# Shaping a nanobody against a DUF2249 protein

The target is a DUF2249 domain-containing protein from Halomicrobium.

Target sequence: MAATRLDLRDVPPSERHPMIHTAFETLDSGEALEIVNDHEPRPLFYEFQAEVDAFDAESYVCERREEGKYVATLPKQ

Starting nanobody sequence: QVQLVESGGGLVQAGGSLRLSCVVSGSSISSNILGWYRQAPGKQRELVAAIFSGGSANYVDSVKGRFTISKDNAKKTVYLQMNSLKPEDTADYFCNLWLDYTGREQVWGQGTQVTVSS

Predicted complex (target, then binder):
């Protein structure tokens, strides 16, 4: 279930990496980080898969809600 | 203004080695994904290797065991050590940085030519 939601479309690119990693690390096991972005954040997914052991990559989802709005769910295990 | 400048390309005989360097200016690289791509004449540009912010690396199968990507955050430099070079490695090699790893913003270098003679 999503415990934290970040809308990155209002966040400067240079601040996104530390913000996302801090938010994810603060989650309890079984919670999820929800990210709102203007496109699918594929590089983020690959980095989390490679470097974040608590990331449940198999339960990751990203949905296009409308043009310019993608919602990615990053579950913590 | 973020800029990437590659160097280290050249002519080398098959079985030889080269080390490419990519110097980044205008940004740190500690929280970024960087990569090396290559493009041979008449072919599409392809990923060769990527290095993530924490130092983990991915490689295309054709270069595994022969190429090593690395970085030096203090020098803002990304390297590609290329060993056991083959004629099919001949290409323009490009450094790439994801300025926004959640977005589409990428920066490319101008490229450095690697030519491997048989």
């Amino acid at each position: 279930m999503a415990a934290t939601r970040l809308d990155l479309r209002d966040v400067p690119p240079s601040e996104r990496h530390p913000m996302i990693h801090t938010a994810f690390e603060t989650l309890d096991s079984g919670e999820a980080l929800e990210i709102v972005n203007d496109h699918e954040p594929r590089p983020l997914f690959y980095e989390f898969q490679a470097e974040v052991d608590a990331f449940d990559a198999e339960s990751y989802v990203c949905e296009r809600r409308e043009e310019g709005k993608y919602v990615a769910t990053l579950p913590k295990q | 203004q973020v800029q990437l400048v590659e160097s280290g390309g050249g002519l080398v005989q098959a079985g030889g080695s080269l080390r490419l360097s990519c110097v980044v200016s205008g940004s740190s690289i500690s929280s970024n994904i960087l990569g090396w791509y290559r493009q041979a004449p008449g072919k599409q540009r392809e990923l060769v290797a990527a290095i993530f912010s924490g130092g983990s690396a991915n490689y295309v199968d054709s270069v595994k065991g022969r190429f090593t990507i690395s970085k030096d955050n203090a020098k803002k430099t990304v390297y590609l050590q290329m060993n056991s070079l083959k004629p099919e490695d001949t290409a323009d090699y490009f450094c790439n940085l994801w300025l926004d790893y959640t977005g589409r913003e990428q920066v490319w270098g101008q490229g450095t030519q690697v030519t491997v003679s048989s």

All structures and binding outcomes here are computed predictions, and none has been tested by experiment.

## The CDR3 loop and its CDR1 neighbors

The first variant changes the nanobody's Tyr101 to Trp, Arg104 to Asp and Gln106 to Glu. Tyr101 lies against target His17, Ile20, Leu44 and Glu47 and hydrogen-bonds to His21; Arg104 touches target His39, and Gln106 has no lasting contact. Is this an upgrade or a downgrade?

A predicted downgrade, so the starting sequence remains the working design. Trp101 reaches target Phe48 but gives up hydrogen bonds to His21 and the Leu44 backbone, while bonds from the binder's loop to target His39 also disappear. These losses may outweigh the extra packing.

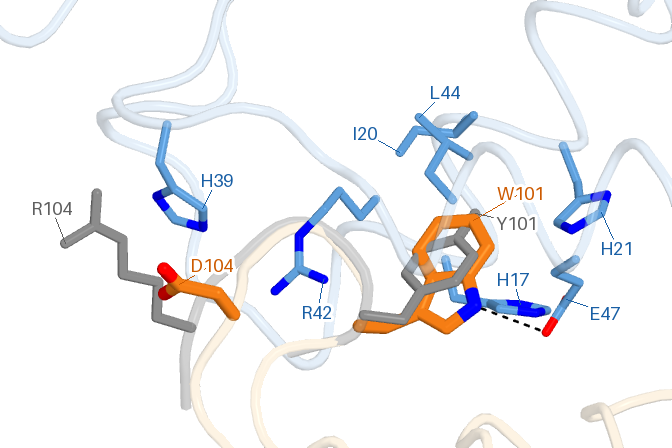
Tyr101 to Trp and Arg104 to Asp near target His21, His39 and Leu44, with old side chains gray, new ones orange and target residues blue. Dashes in these pictures mark polar contacts in a single prediction; some don't hold up in repeat predictions, and the text doesn't count them.

Binder Ser31 rests against target His17. If a Ser31 to Asp variant were built, would it beat the working design?

Probably not; they are predicted to be about even, and serine stays. Aspartate touches the same histidine, and its charge seems to add little.

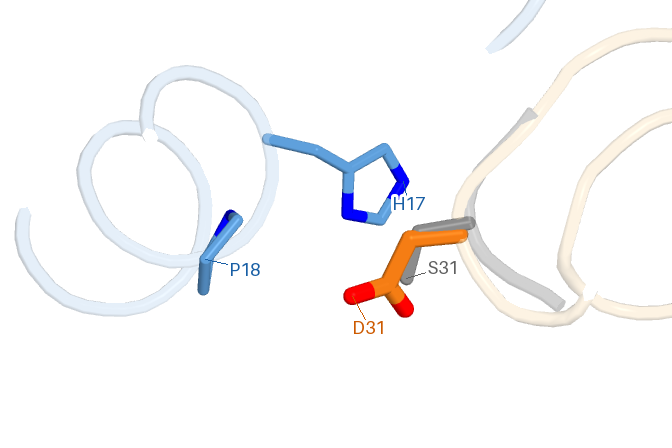
Ser31 to Asp beside target His17 and Pro18.

Now take Ile33 to Thr, Gly55 to Thr and Tyr101 to Asn. Ile33 touches target Pro43 and Glu47, Gly55 makes a backbone hydrogen bond to target Glu51, and Tyr101 sits by target Ile20 and Leu44. What is the consequence for binding?

Greatly reduced binding is predicted, and the nanobody cannot be placed reliably. Removing nonpolar surface at two positions is a plausible cause, though no mutation can be singled out.

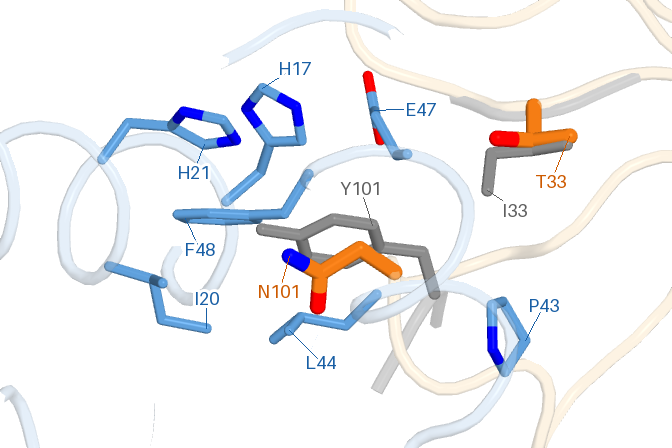
Tyr101 to Asn and Ile33 to Thr, overlaid on the earlier pose near target Pro43, Leu44 and Glu47.

## The target helix around Glu47 and its surroundings

Binder Phe52 lies across target Tyr46, Glu47, Ala50 and Glu51. If we change Phe52 to Trp, does the nanobody hold on any differently?

Yes, it is predicted to lose much of its hold, with no dependable binding position. The larger double ring may fit this stretch of helix poorly.

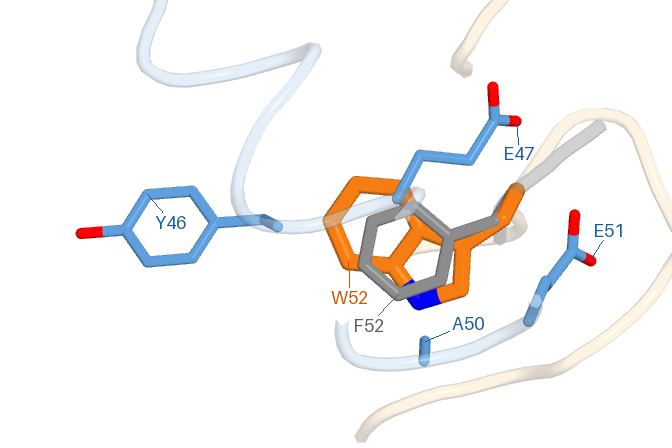
Phe52 to Trp by target Tyr46, Glu47, Ala50 and Glu51.

Another variant combines Ser31 to Asn, Asp100 to Thr and Gly103 to Ser. Ser31 touches target His17, Asp100 meets target Pro13 and forms a salt bridge with Arg16, and Gly103 has a backbone hydrogen bond to target His39. Does this tend to improve or spoil binding?

It is expected to spoil it badly, and no convincing complex emerges. Threonine cannot keep the salt bridge and serine may restrict the loop, but their effects are not separated here.

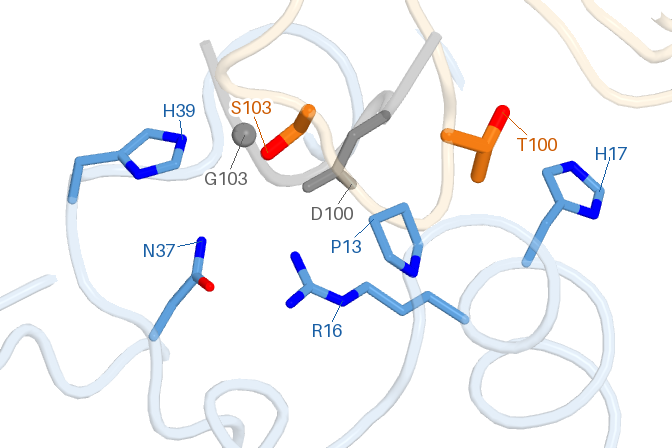
Asp100 to Thr and Gly103 to Ser, overlaid on the earlier pose near target Pro13, Arg16 and His39.

Consider Gly55 to Ser, Ser56 to Gly and Tyr101 to Leu. The first two binder residues hydrogen-bond to target Glu51, while the tyrosine reaches target Ile20 and His21. Is this a step up or down?

A step down, by prediction. The backbone bonds to target Glu51 survive, but the one from Ser56's side chain goes, and Leu101 falls short of target Ile20 and His21. Either loss could matter, as could replacing Gly55.

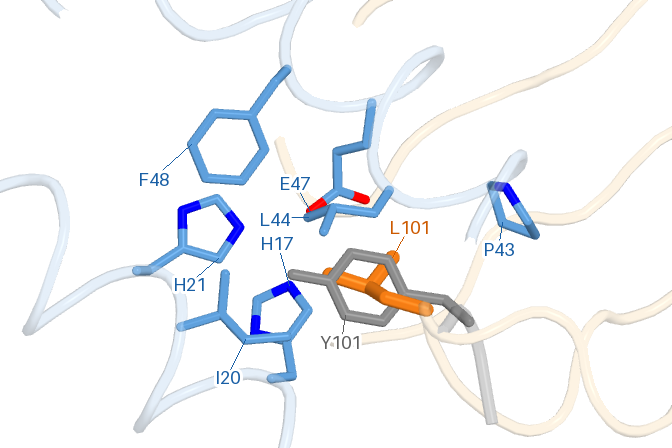
Tyr101 to Leu among target His17, Ile20, His21 and Leu44.

Back at the contact with target His17, would changing binder Ser31 to Glu outdo the working design?

Probably not; computed binding is about level, so serine stays again. Glutamate still touches His17, suggesting that this position tolerates acidic side chains without rewarding them.

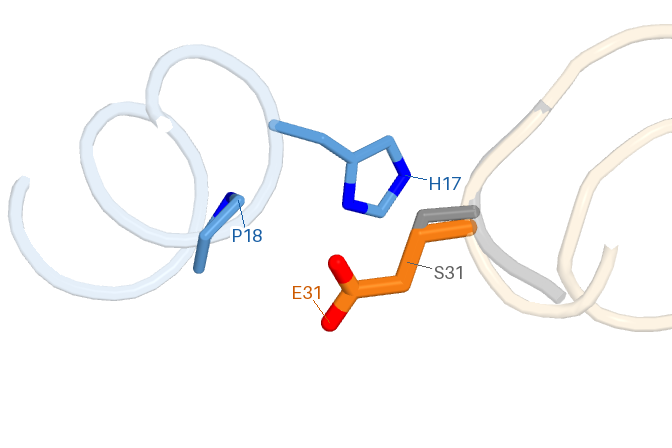
Ser31 to Glu beside target His17 and Pro18.

Next come Ser56 to Leu, Tyr101 to Arg and Arg104 to Asn. The old residues contact target Glu51, the patch around Leu44, and His39, respectively. What happens to binding?

Predicted binding drops sharply, leaving no trustworthy arrangement to inspect. Placing a charge against a largely nonpolar patch may be costly, and so may losing the serine hydroxyl.

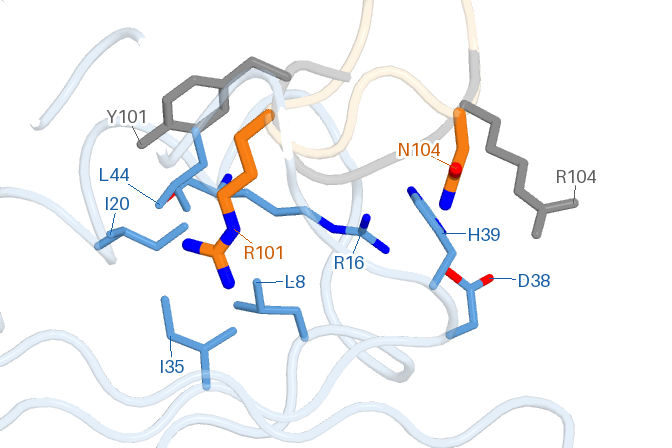
Tyr101 to Arg and Arg104 to Asn, overlaid on the earlier pose near target Arg16, Ile20, His39 and Leu44.

Binder Gly55 bonds to target Glu51 through its backbone. Does Gly55 to Asn alone change the grip?

Yes, the modeled grip weakens. The backbone bond persists, and binder Ile33 loses touch with target Glu47. The contacts explain little, but this CDR2 turn may favor glycine's flexibility.

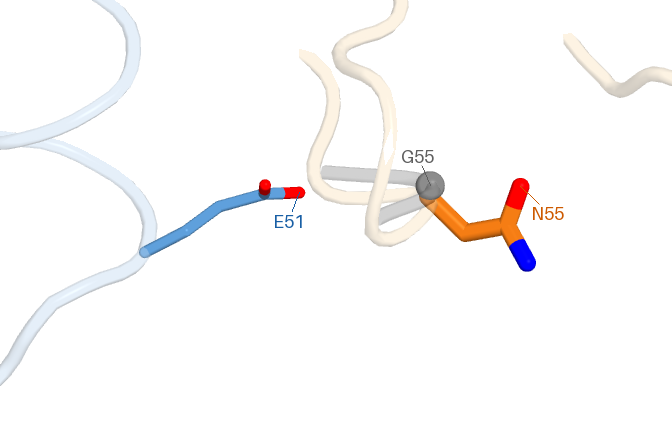
Gly55 to Asn beside target Glu51.

Try Phe52 to Tyr, Ser53 to Leu and Glu105 to Trp together. Phe52 covers the target helix, Ser53 hydrogen-bonds to target His17 and Glu47, and Glu105 only grazes target Pro13. Do these mutations help or harm?

They are predicted to do great harm, and the binding position becomes uncertain. Leucine cannot supply serine's side-chain hydrogen bonds, and added bulk may crowd the interface.

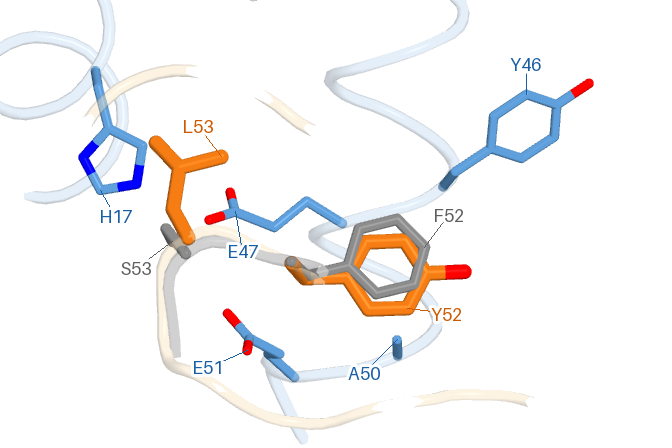
Phe52 to Tyr and Ser53 to Leu near target His17, Tyr46, Glu47 and Glu51.

## The patch around target Leu44 and the adjoining helix

The working design is still the starting sequence, with Tyr101 lying against target Leu44 and bonding to His21. Would Tyr101 to Ile beat it?

Most likely, yes: predicted binding improves, and this becomes the working design. Ile101 touches target His17, Pro43 and Leu44 and keeps the backbone bond to Leu44, while binder Ser53 gains a hydrogen bond to target Glu51. The His21 bond appears dispensable, and the patch may prefer a wholly nonpolar side chain of suitable shape. The earlier leucine came with other mutations, so it is no clean comparison.

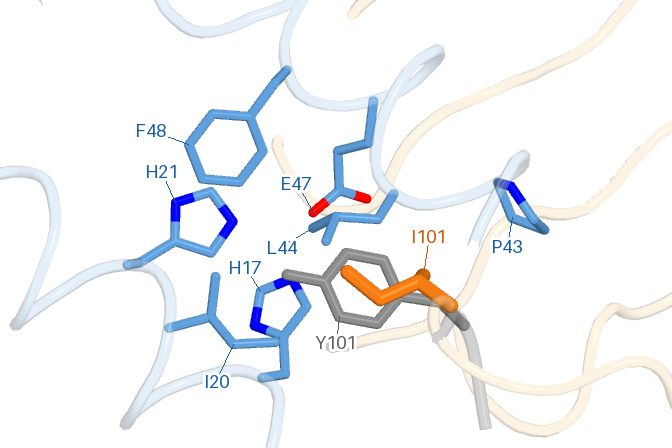
Tyr101 to Ile among target His17, His21, Pro43 and Leu44.

Binder Phe52 still spans target Tyr46, Glu47, Ala50 and Glu51. What does Phe52 to Ile mean for binding?

Much weaker predicted binding, without a credible docked structure. Being nonpolar seems insufficient here; the flat ring's shape probably matters.

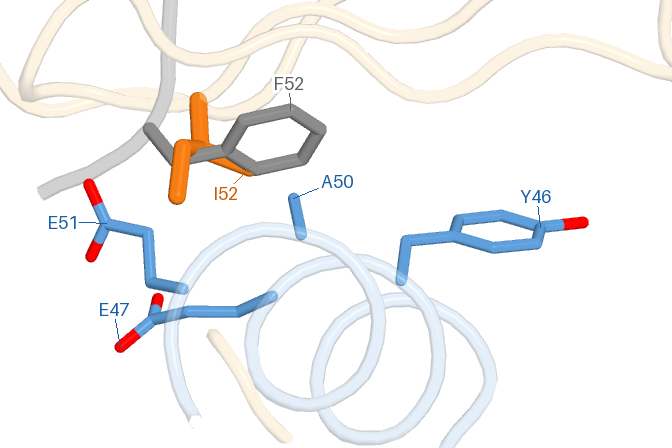
Phe52 to Ile by target Tyr46, Glu47, Ala50 and Glu51.

Now change Gly54 to Arg, Ile101 to Phe and Arg104 to Gly. Gly54 has a backbone bond to target Glu51, Ile101 meets target His17, Pro43 and Leu44, and Arg104 leans on target His39. Does the nanobody hold on differently?

Yes, it is predicted to hold on better, and all three mutations enter the working design. Phe101 adds contacts with target Ile20, His21, Glu47 and Phe48, Arg54 lies against target Glu51, and Gly104 hardly reaches target His39. Fuller packing and a positive charge near glutamate may both help, although binder Asp100 now sits near the like-charged target Asp38.

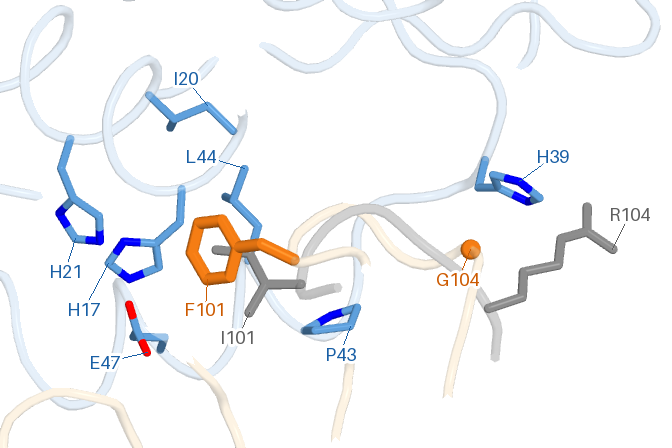
Ile101 to Phe and Arg104 to Gly near target Ile20, His21, His39 and Leu44.

## The CDR3 rim and the helix-facing loops

Binder Glu105 makes no persistent contact with the target. Does Glu105 to Asp tend to improve or spoil binding?

It is predicted to spoil it, so glutamate stays. Aspartate makes no lasting contact either, leaving the result unexplained.

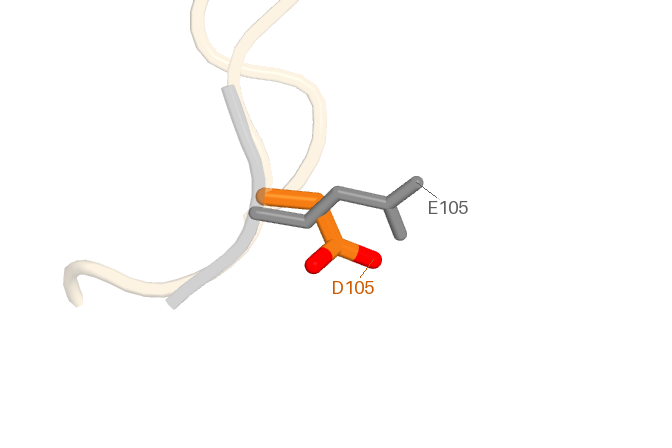
Glu105 to Asp, with no target residue close enough to draw.

Binder Ser53 now hydrogen-bonds to target Glu47 and Glu51 through both side chain and backbone. Is Ser53 to Ile an upgrade or a downgrade?

A large predicted downgrade. Isoleucine touches target His17 but keeps only the backbone bond to Glu47, and several neighboring contacts shift. A small hydroxyl group probably suits these two carboxylates much better than a bulky hydrocarbon.

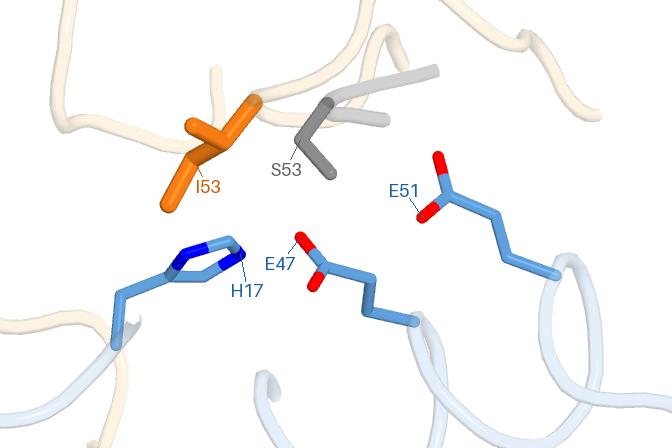
Ser53 to Ile near target His17, Glu47 and Glu51.

Binder Gly104 only brushes target His39. Would Gly104 to Leu surpass the working design?

Probably not; the two are computed to be roughly even, and glycine stays. Leucine settles against His39, while binder Thr102 gains a hydrogen bond to that histidine and loses one to target Asn37. The changes may cancel out.

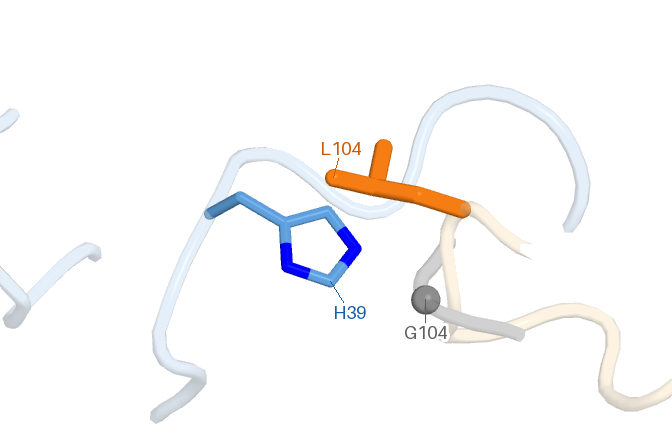
Gly104 to Leu beside target His39.

Phe52 to Trp returns in the current working design, where the phenylalanine still covers target Tyr46, Glu47, Ala50 and Glu51. How does binding respond this time?

It is again predicted to fall steeply. Tryptophan touches the same residues, but binder Phe101 loses target Pro43 and binder Thr102 loses its backbone bond to target Asn37. The bigger ring may disturb how CDR3 sits.

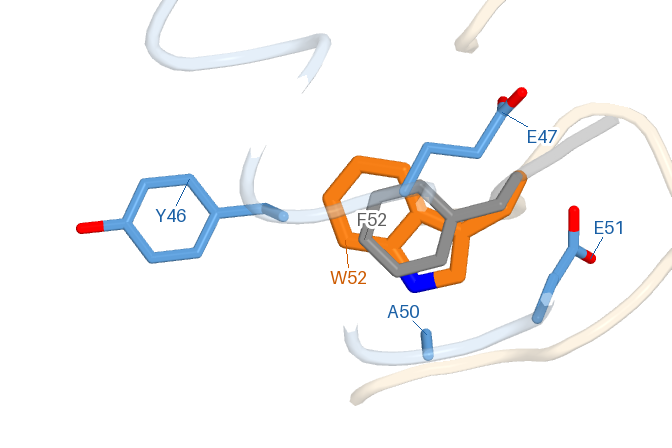
Phe52 to Trp against target Tyr46, Glu47, Ala50 and Glu51.

Binder Ile33 touches target Pro43 and Glu47. If we change Ile33 to Val, is the hold any different?

Yes, the predicted hold is better, and valine is kept. It retains Pro43 and no longer touches Glu47. Trimming a nonpolar group beside a charged residue may ease the fit, though the contacts do not establish this.

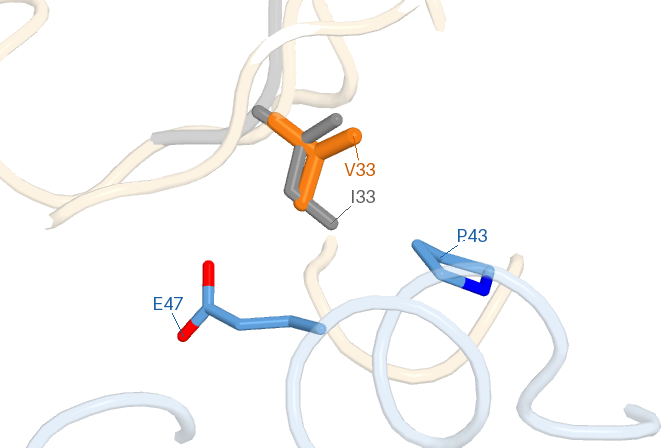
Ile33 to Val beside target Pro43 and Glu47.

## The interface as a whole

The best design carries Ile33 to Val, Gly54 to Arg, Tyr101 to Phe and Arg104 to Gly. It is predicted to bind far better than the starting nanobody, with a confidently modeled interface.

Its sequence: QVQLVESGGGLVQAGGSLRLSCVVSGSSISSNVLGWYRQAPGKQRELVAAIFSRGSANYVDSVKGRFTISKDNAKKTVYLQMNSLKPEDTADYFCNLWLDFTGGEQVWGQGTQVTVSS

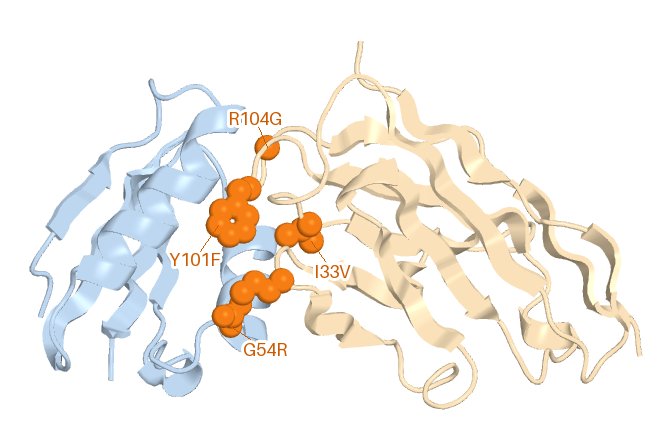
The whole final complex, with the target pale blue, the binder pale orange and side chains that differ from the start as orange spheres.

What does this target want from a binder? The predictions favor a nonpolar side chain at binder position 101, with its backbone bonded to target Leu44. Isoleucine helps on its own, and phenylalanine covers more of the patch as part of a favorable combination. Nearby, they favor valine over isoleucine at position 33, against target Pro43.

Along the target helix bearing Glu47 and Glu51, they favor phenylalanine at binder position 52, a small hydrogen-bonding serine at 53 and glycine at 55. Binder Arg54 and Ser56 also engage target Glu51, and binder Asp100 and Thr102 hold target Arg16, though none of these is tested alone. Positions 31 and 104 appear more forgiving.

The predictions argue against tryptophan or isoleucine at binder position 52, a bulky nonpolar residue at 53, and shortening Glu105 to Asp. Less directly, because the evidence comes from combined mutations, they also discourage removing the charge at 100 or placing a strongly polar or charged side chain at 101.